The binder covered a largely helical surface of DNA polymerase III subunit psi from Ferrimonas balearica, where leucines and tryptophan lie among charged side chains. The binder was a 119-residue nanobody.

Target sequence: MTTLTPRQQAALEQMGIRPVALRRPKVPLALIHPADMALEQTQLARDLLLLLEQSLEQCPVAHSENEMPAHRYWVMGTPRPGSATHLFTPRLDKPLSVDDKRRIWRSLQRWL

Starting nanobody: QVQLVESGGGVVQPGRSLRLSCAASGFGSEYFLEGWYRQAPGKQRELVAYINYDSSIIRYADSVKGRFTISRDNSKNTMYLQMNSLKPEDTAVYYCARFDFLEPNPLYWGQGTQVTVSS

Co-folded model of the target and the binder:
């Protein structure tokens, strides 16, 4: 969606017009994780992001989806079935069982 | 442990072709992706292409689509990257990688092979 320029937005506000389509730009991928997870120190997360053509430095991080508008969300610590817009995995800073790893692999393939 | 060894890099003129090979040693599952990544000086490592065990999942970076072809020969446990119509922008160290999610350390990298495209 094309956003208004700062000049255009200021002009509308001076006229008392609220932009109907104005909203924060969506990022390609946001990472949602528990507050006590040290995401930056989680090598598996970095490796999985590499498969998604993303890096940890490029992805906004938040603790809820409401904090960050995005096209896709990777939500860690909330096991649920995934979709085209949501990847759900366990938190990655703890040991994963073989079954956990297989589930993550199957879910990740939806996005590949 | 799985080890990956790249070969086939070199110096070539623009418009020419090279074929890279990545030989893997060791046993693995069928639950992996293998790929080629490249890193030019001063830049971050970027995906070039990846392929799964039975070649049913193949993906290319937009910058190489139509020019590069990834393939596997499972009898030799070897992945290939055929690079046609090479451009100076393709100059980089090319790394093969295997992501085998069932392994304790799932991501394995080769040592890299230099590809230089210059006149």
């Amino acid at each position: 969606m094309t956003t208004l320029t700062p000049r255009q937005q200021a002009a509308l506000e001076q006229m008392g017009i609220r932009p109907v389509a104005l909203r924060r730009p969506k990022v390609p991928l946001a990472l949602i994780h528990p507050a006590d997870m040290a995401l930056e120190q989680t090598q598996l997360a970095r490796d999985l992001l590499l498969l998604l053509e993303q890096s940890l430095e490029q992805c906004p991080v938040a603790h809820s989806e409401n904090e960050m508008p995005a096209h896709r969300y990777w939500v860690m610590g909330t096991p649920r079935p995934g979709s085209a817009t949501h990847l759900f995995t366990p938190r990655l800073d703890k040991p994963l069982s073989v079954d956990d790893k297989r589930r993550i692999w199957r879910s990740l393939q939806r996005w590949l | 442990q799985v080890q990956l060894v790249e070969s086939g890099g070199g110096v070539v003129q623009p418009g020419r072709s090279l074929r890279l090979s990545c030989a893997a040693s060791g046993f693995g599952s069928e639950y992996f992706l293998e790929g080629w990544y490249r890193q030019a000086p001063g830049k971050q490592r970027e995906l070039v292409a990846y392929i799964n065990y039975d070649s049913s999942i193949i993906r290319y970076a937009d910058s190489v689509k139509g020019r590069f072809t990834i393939s596997r020969d499972n009898s030799k446990n070897t992945m290939y990257l055929q690079m046609n119509s090479l451009k100076p922008e393709d100059t980089a160290v090319y790394y093969c990688a295997r992501f085998d999610f069932l392994e304790p350390n799932p991501l394995y990298w080769g040592q890299g092979t230099q590809v230089t495209v210059s006149s």

All structures and binding outcomes here were computed, not measured. Numbering is sequential along each chain and follows no antibody scheme. Each mutant was made from the best design so far, called the working design, and compared with it.

## Mutant 1: Phe99→Leu

In the binder's CDR3 loop, Phe99 rested against target Asp47 and Leu51. With Phe99→Leu, predicted binding weakened. No reliable pose emerged, so the new contacts were unknown, but leucine may have filled the space less well in this setting.

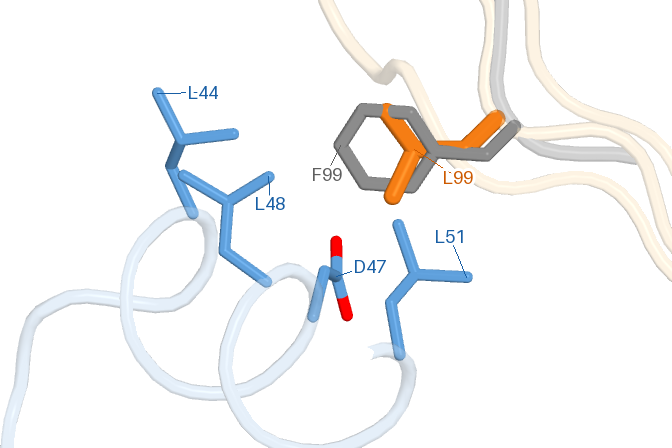
Phe99→Leu near target Leu44, Asp47, Leu48 and Leu51, with the old side chain gray, the new one orange and target residues blue. Only one of the repeated predictions is pictured each time, with dashes for its possible hydrogen bonds; a bond that most other predictions lack is treated as absent in the text.

## Mutant 2: Leu107→Asn

Leu107, also in CDR3, packed against target Asp47. The Leu107→Asn mutant was predicted to bind more loosely than the working design and could not be placed confidently. Asparagine is similar in size but polar, which suggests that nonpolar contact mattered here.

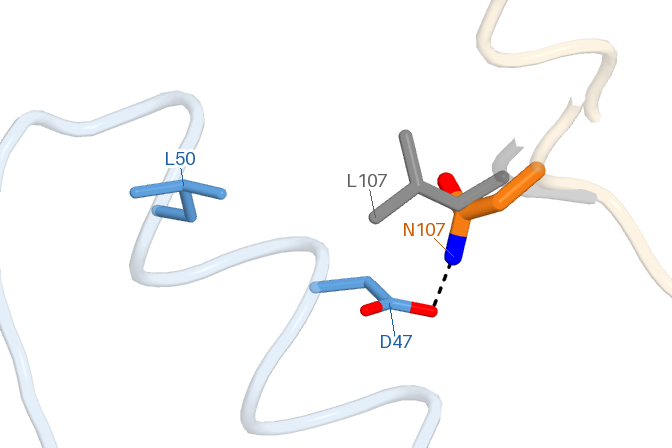
Leu107→Asn beside target Asp47 and Leu50.

## Mutant 3: Phe99→Leu and Phe101→Met

Two CDR3 rings were replaced: Phe99, on target Asp47 and Leu51, and Phe101, on target Leu48 and Trp105. When both substitutions entered the working design, modelled binding declined sharply. There was no dependable pose. The drop exceeded that for Phe99→Leu alone, suggesting that the Phe101 ring contributed packing of its own.

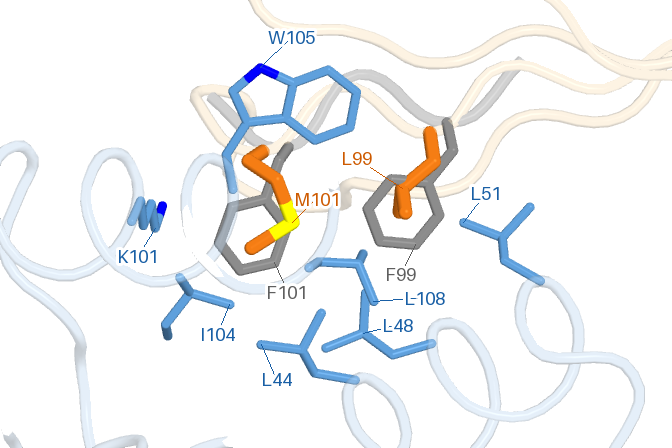
Phe99→Leu and Phe101→Met among target residues including Leu48, Leu51 and Trp105.

## Mutant 4: Phe99→Gln

Phe99→Gln put an amide in place of the ring touching target Asp47 and Leu51. Predicted affinity worsened. The binder's placement was uncertain, but a polar group probably suited the leucine-rich surroundings poorly.

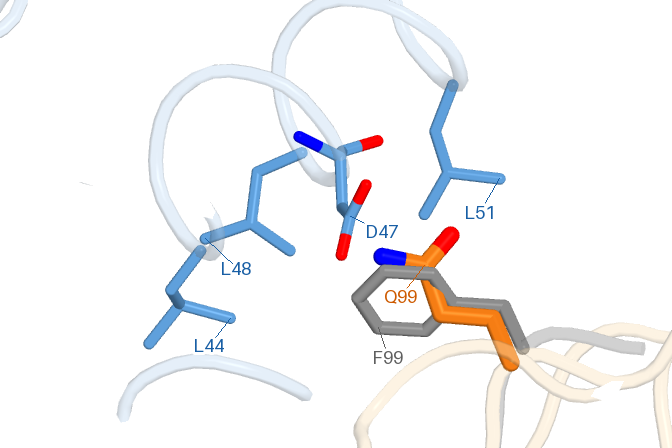
Phe99→Gln with target Leu44, Asp47, Leu48 and Leu51.

## Mutant 5: Leu107→Gly

Leu107→Gly removed the side chain lying against target Asp47. With glycine there, computed binding weakened. No convincing complex formed in the model, and either lost packing or a floppier CDR3 could have been responsible.

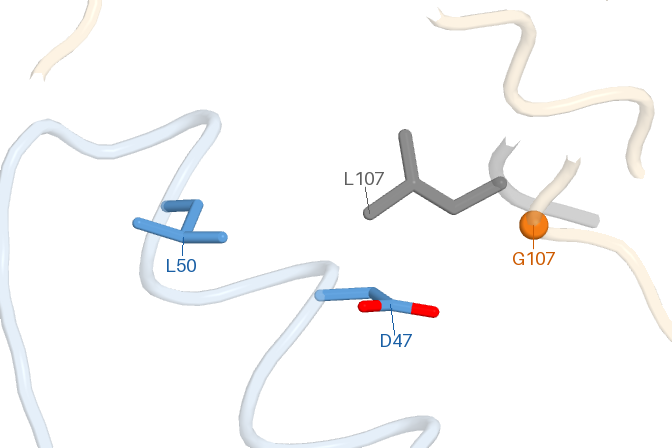
Leu107→Gly near target Asp47 and Leu50.

## Mutant 6: Leu107→Thr

Leu107→Thr tried a shorter, branched residue at the same contact with target Asp47. The prediction was for looser binding than the working design's, with the pose unresolved. Threonine may have lacked leucine's nonpolar reach.

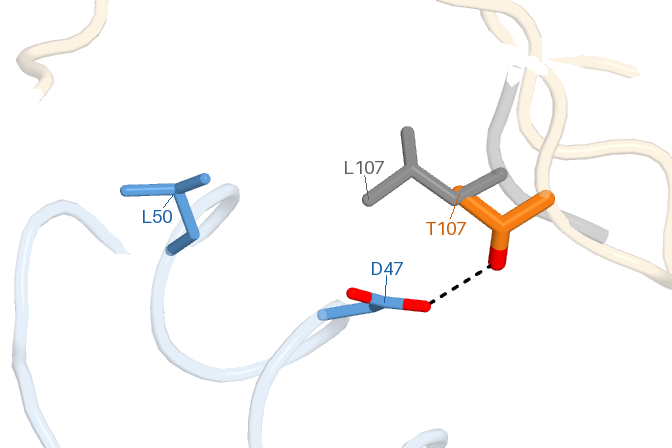
Leu107→Thr next to target Asp47 and Leu50.

## Mutant 7: Phe99→Arg

Phe99→Arg brought a positive charge to the position facing target Asp47 and Leu51. When it was introduced, predicted binding declined. No trustworthy pose supported a salt bridge to the aspartate, and burying a charge among leucines was probably costly.

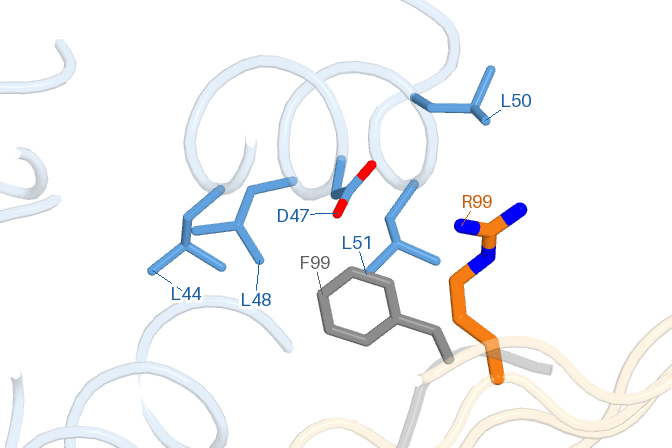
Phe99→Arg with target Leu44, Asp47, Leu48, Leu50 and Leu51.

## Mutant 8: Phe99→Ser

Phe99→Ser exchanged the ring on target Asp47 and Leu51 for a small hydroxyl-bearing side chain. Computed affinity worsened greatly. The contacts could not be assigned, but serine gave up both bulk and hydrophobicity, which may explain the size of the loss.

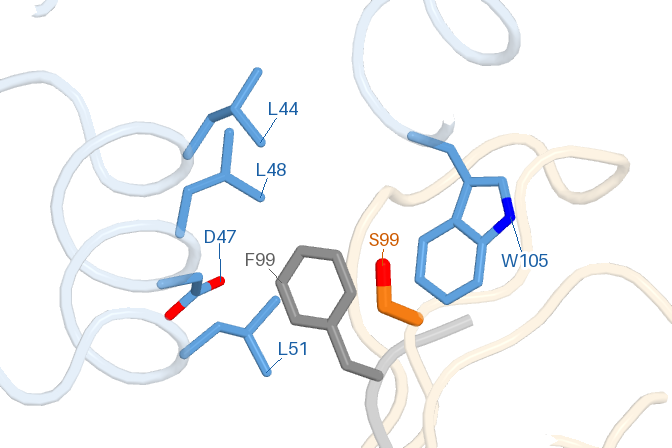
Phe99→Ser near target Leu44, Asp47, Leu48, Leu51 and Trp105.

## Mutant 9: Phe99→Ile

Phe99→Ile placed a branched hydrocarbon where the ring met target Asp47 and Leu51. With isoleucine, modelled binding weakened, and no clear pose appeared. Hydrophobicity alone was apparently insufficient, so shape probably counted too.

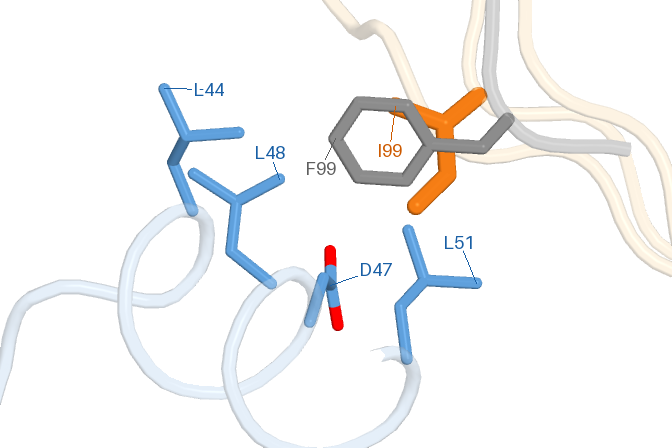
Phe99→Ile beside target Leu44, Asp47, Leu48 and Leu51.

## Mutant 10: Phe32→Leu

In CDR1, Phe32 only grazed target Trp105. The Phe32→Leu mutant was predicted to bind more tightly and became the working design. Leu32 made equally little contact, but binder Tyr31 gained a hydrogen bond to target Arg102, while binder Leu33 lost its packing on target Leu112. The benefit was probably indirect, perhaps through a change in how CDR1 sat.

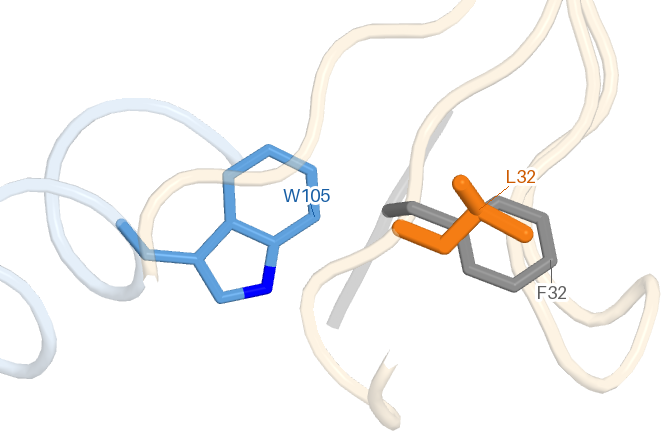
Phe32→Leu near target Trp105.

## Mutant 11: Phe99→Ile

Phe99→Ile was repeated on the Leu32 background, where the ring touched target Asp47, Leu48 and Leu51. When isoleucine went in, predicted binding declined steeply, leaving no reliable pose. Its branching close to the backbone may have made it a poor fit against this helix.

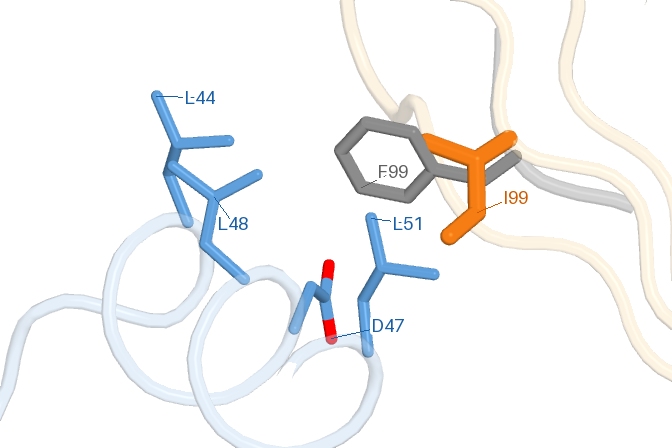
Phe99→Ile with target Leu44, Asp47, Leu48 and Leu51.

## Mutant 12: Leu107→Met

Leu107→Met lengthened the side chain resting on target Asp47. Predicted affinity improved, and Met107 joined Leu32 in the working design. Methionine kept the Asp47 contact, perhaps fitting better as a flexible nonpolar chain. Elsewhere, binder Phe101 left target Leu48 and binder Glu103 lost a backbone hydrogen bond to target Lys101, so the contacts alone did not explain the gain.

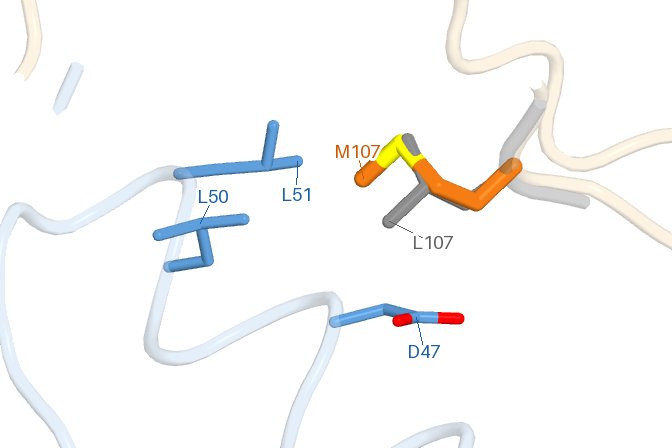
Leu107→Met beside target Asp47, Leu50 and Leu51.

## Mutant 13: Tyr31→Asp

Tyr31 of CDR1 hydrogen-bonded to target Arg102 and packed against both Arg102 and Trp105. With Tyr31→Asp, computed binding weakened. Asp31 touched Trp105 and made a backbone hydrogen bond to it, but the Arg102 contacts disappeared, as did a backbone hydrogen bond between binder Phe101 and target Lys101. In this pose, those losses may have outweighed the new bond.

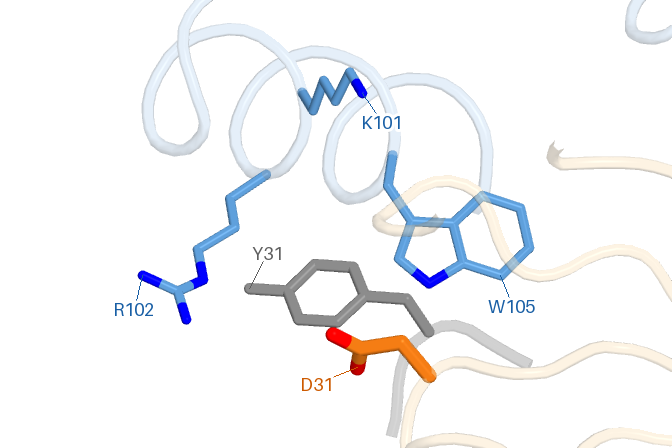
Tyr31→Asp with target Lys101, Arg102 and Trp105.

## Mutant 14: Ile57→Gln and Met107→Tyr

Ile57 in CDR2 lay against target Gln109 and Leu112, and binder Met107 against target Asp47. The double mutant was predicted to bind far more loosely than the working design and had no credible pose. Added polarity at 57 or a rigid ring at 107 could have hurt, but neither was tested alone.

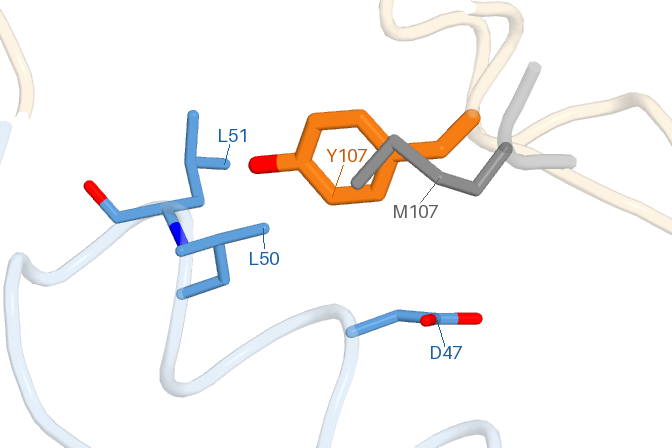
Met107→Tyr near target Asp47, Leu50 and Leu51.

## Mutant 15: Phe99→Leu

Binder Phe99 now contacted target Leu48, Leu51 and Trp105. When Phe99→Leu was introduced into this working design, modelled binding declined heavily. The pose was uncertain, but leucine, with nothing else changed, may have been too small to span those residues.

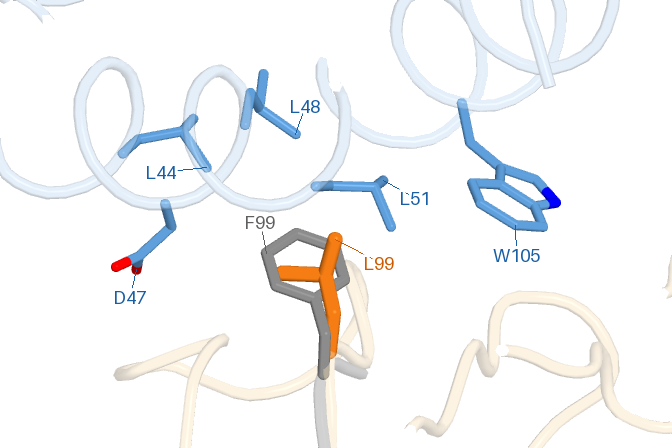
Phe99→Leu among target Leu44, Asp47, Leu48, Leu51 and Trp105.

## Mutant 16: Tyr31→Glu and Leu33→Ser

These CDR1 substitutions replaced Tyr31, which engaged target Arg102 and Trp105, and Leu33, which by now touched target Leu112 again as well as Leu51. Predicted affinity worsened. The binder adopted a different pose in which neither new residue held a consistent target contact. Lost hydrophobic packing was a plausible cause, though the two effects could not be separated.

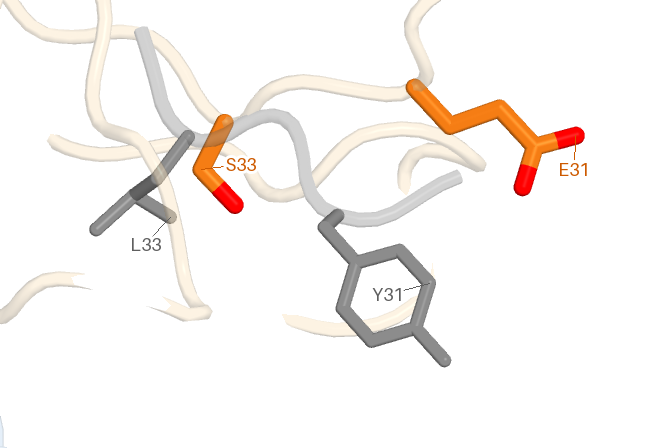
Tyr31→Glu and Leu33→Ser, with the old binder laid onto the new pose and no target residue close enough to draw.

## Mutant 17: Phe99→Glu

Phe99→Glu swapped the ring on target Leu48, Leu51 and Trp105 for an acid. With glutamate, predicted binding weakened severely, and the binder could not be positioned reliably. A negative charge probably fared badly among nonpolar residues and near target Asp47.

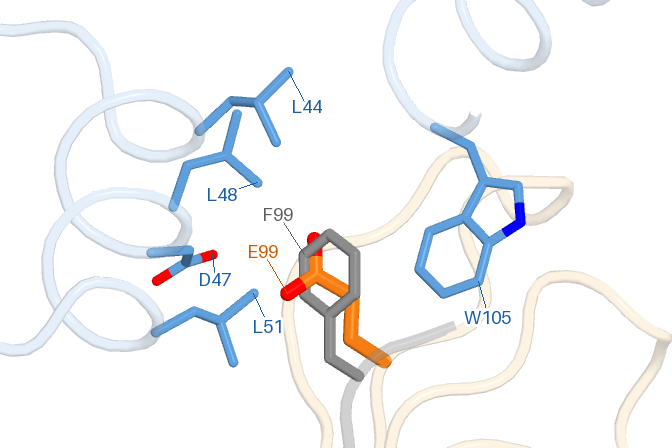
Phe99→Glu near target Leu44, Asp47, Leu48, Leu51 and Trp105.

## Mutant 18: Arg59→Tyr and Leu102→Phe

Arg59 in CDR2 formed a salt bridge with target Glu53, while Leu102 in CDR3 leaned on target Lys101. The mutant with both substitutions was expected to bind much more loosely than the working design, and its pose was unresolved. Tyrosine could not have kept the salt bridge, but the larger residue at 102 may also have contributed.

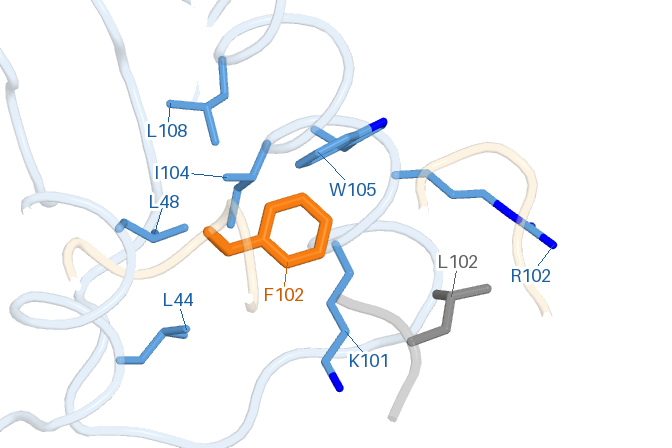
Leu102→Phe, laid onto the earlier design's pose, near target residues including Lys101, Ile104 and Trp105.

## Mutant 19: Tyr31→Asp and Phe99→Leu

This pair replaced Tyr31, which contacted target Arg102 and Trp105, and Phe99, which contacted target Leu48, Leu51 and Trp105. When both were introduced, predicted binding improved, and the mutant became the working design.

The pose shifted, leaving Asp31 on target Trp105 and Leu99 on target Leu48. Binder Arg45 gained packing on target Leu50, as did binder Tyr50 on target Leu51, and binder Glu103 recovered its backbone hydrogen bond to target Lys101. Meanwhile, binder Ile57 left target Gln109, and binder Phe101 lost its packing on target Leu44 and its backbone bond to Lys101. Each substitution alone had lowered predicted binding on this same background, so together they probably allowed a fit that neither reached separately.

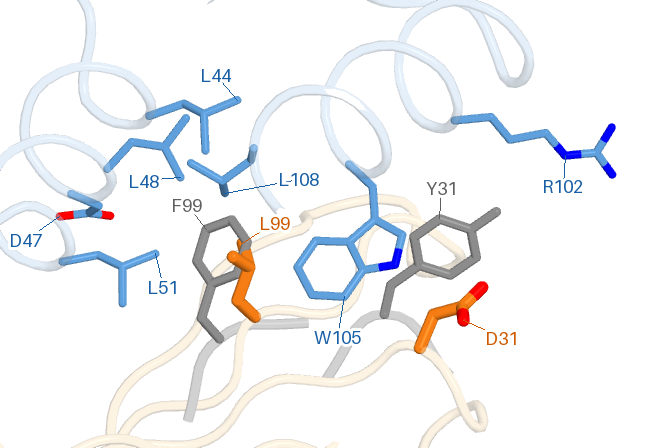
Tyr31→Asp and Phe99→Leu with target residues including Leu48, Leu51, Arg102 and Trp105.

## What the predictions favor

The best design overall: QVQLVESGGGVVQPGRSLRLSCAASGFGSEDLLEGWYRQAPGKQRELVAYINYDSSIIRYADSVKGRFTISRDNSKNTMYLQMNSLKPEDTAVYYCARLDFLEPNPMYWGQGTQVTVSS

It carried Tyr31→Asp, Phe32→Leu, Phe99→Leu and Leu107→Met. Its predicted binding was far better than the starting nanobody's, although the modelled interface was only moderately confident.

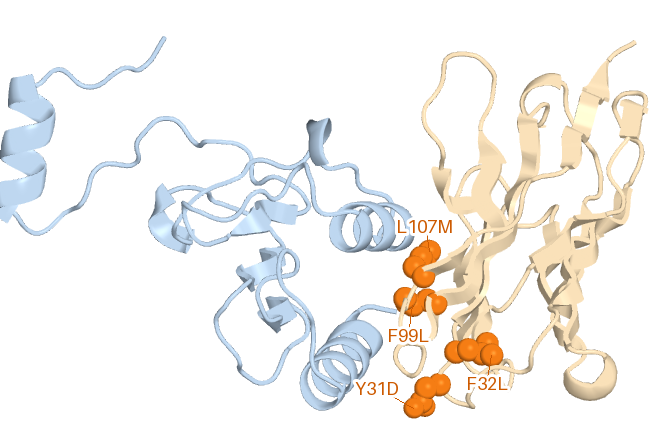
The whole final complex, with the target pale blue, the binder pale orange and side chains that differ from the start as orange spheres.

The predictions favor broad hydrophobic coverage of the target's helices. In the best design, binder Leu33, Tyr50 and Ile57 covered the area around target Leu51 and Leu112, while Phe101 lay on target Lys101, Ile104 and Trp105. Framework residues Tyr37, Arg45 and Trp109 gathered on target Leu50. Polar links came from the Arg59 salt bridge to target Glu53 and from CDR3 backbone hydrogen bonds to target Lys101. Most of these binder positions were never tested individually.

At binder position 107, the models prefer a long, flexible nonpolar chain, and at 32 they prefer leucine to phenylalanine. Positions 31 and 99 are best treated as a pair: aspartate with leucine came out ahead, tyrosine with phenylalanine next, and either mixture behind. The predictions argue against polar or charged residues or isoleucine at 99, and against glycine or short polar residues at 107. Less firmly, since the evidence came from double mutants, they discourage giving up Leu33, Ile57, Arg59 or Phe101.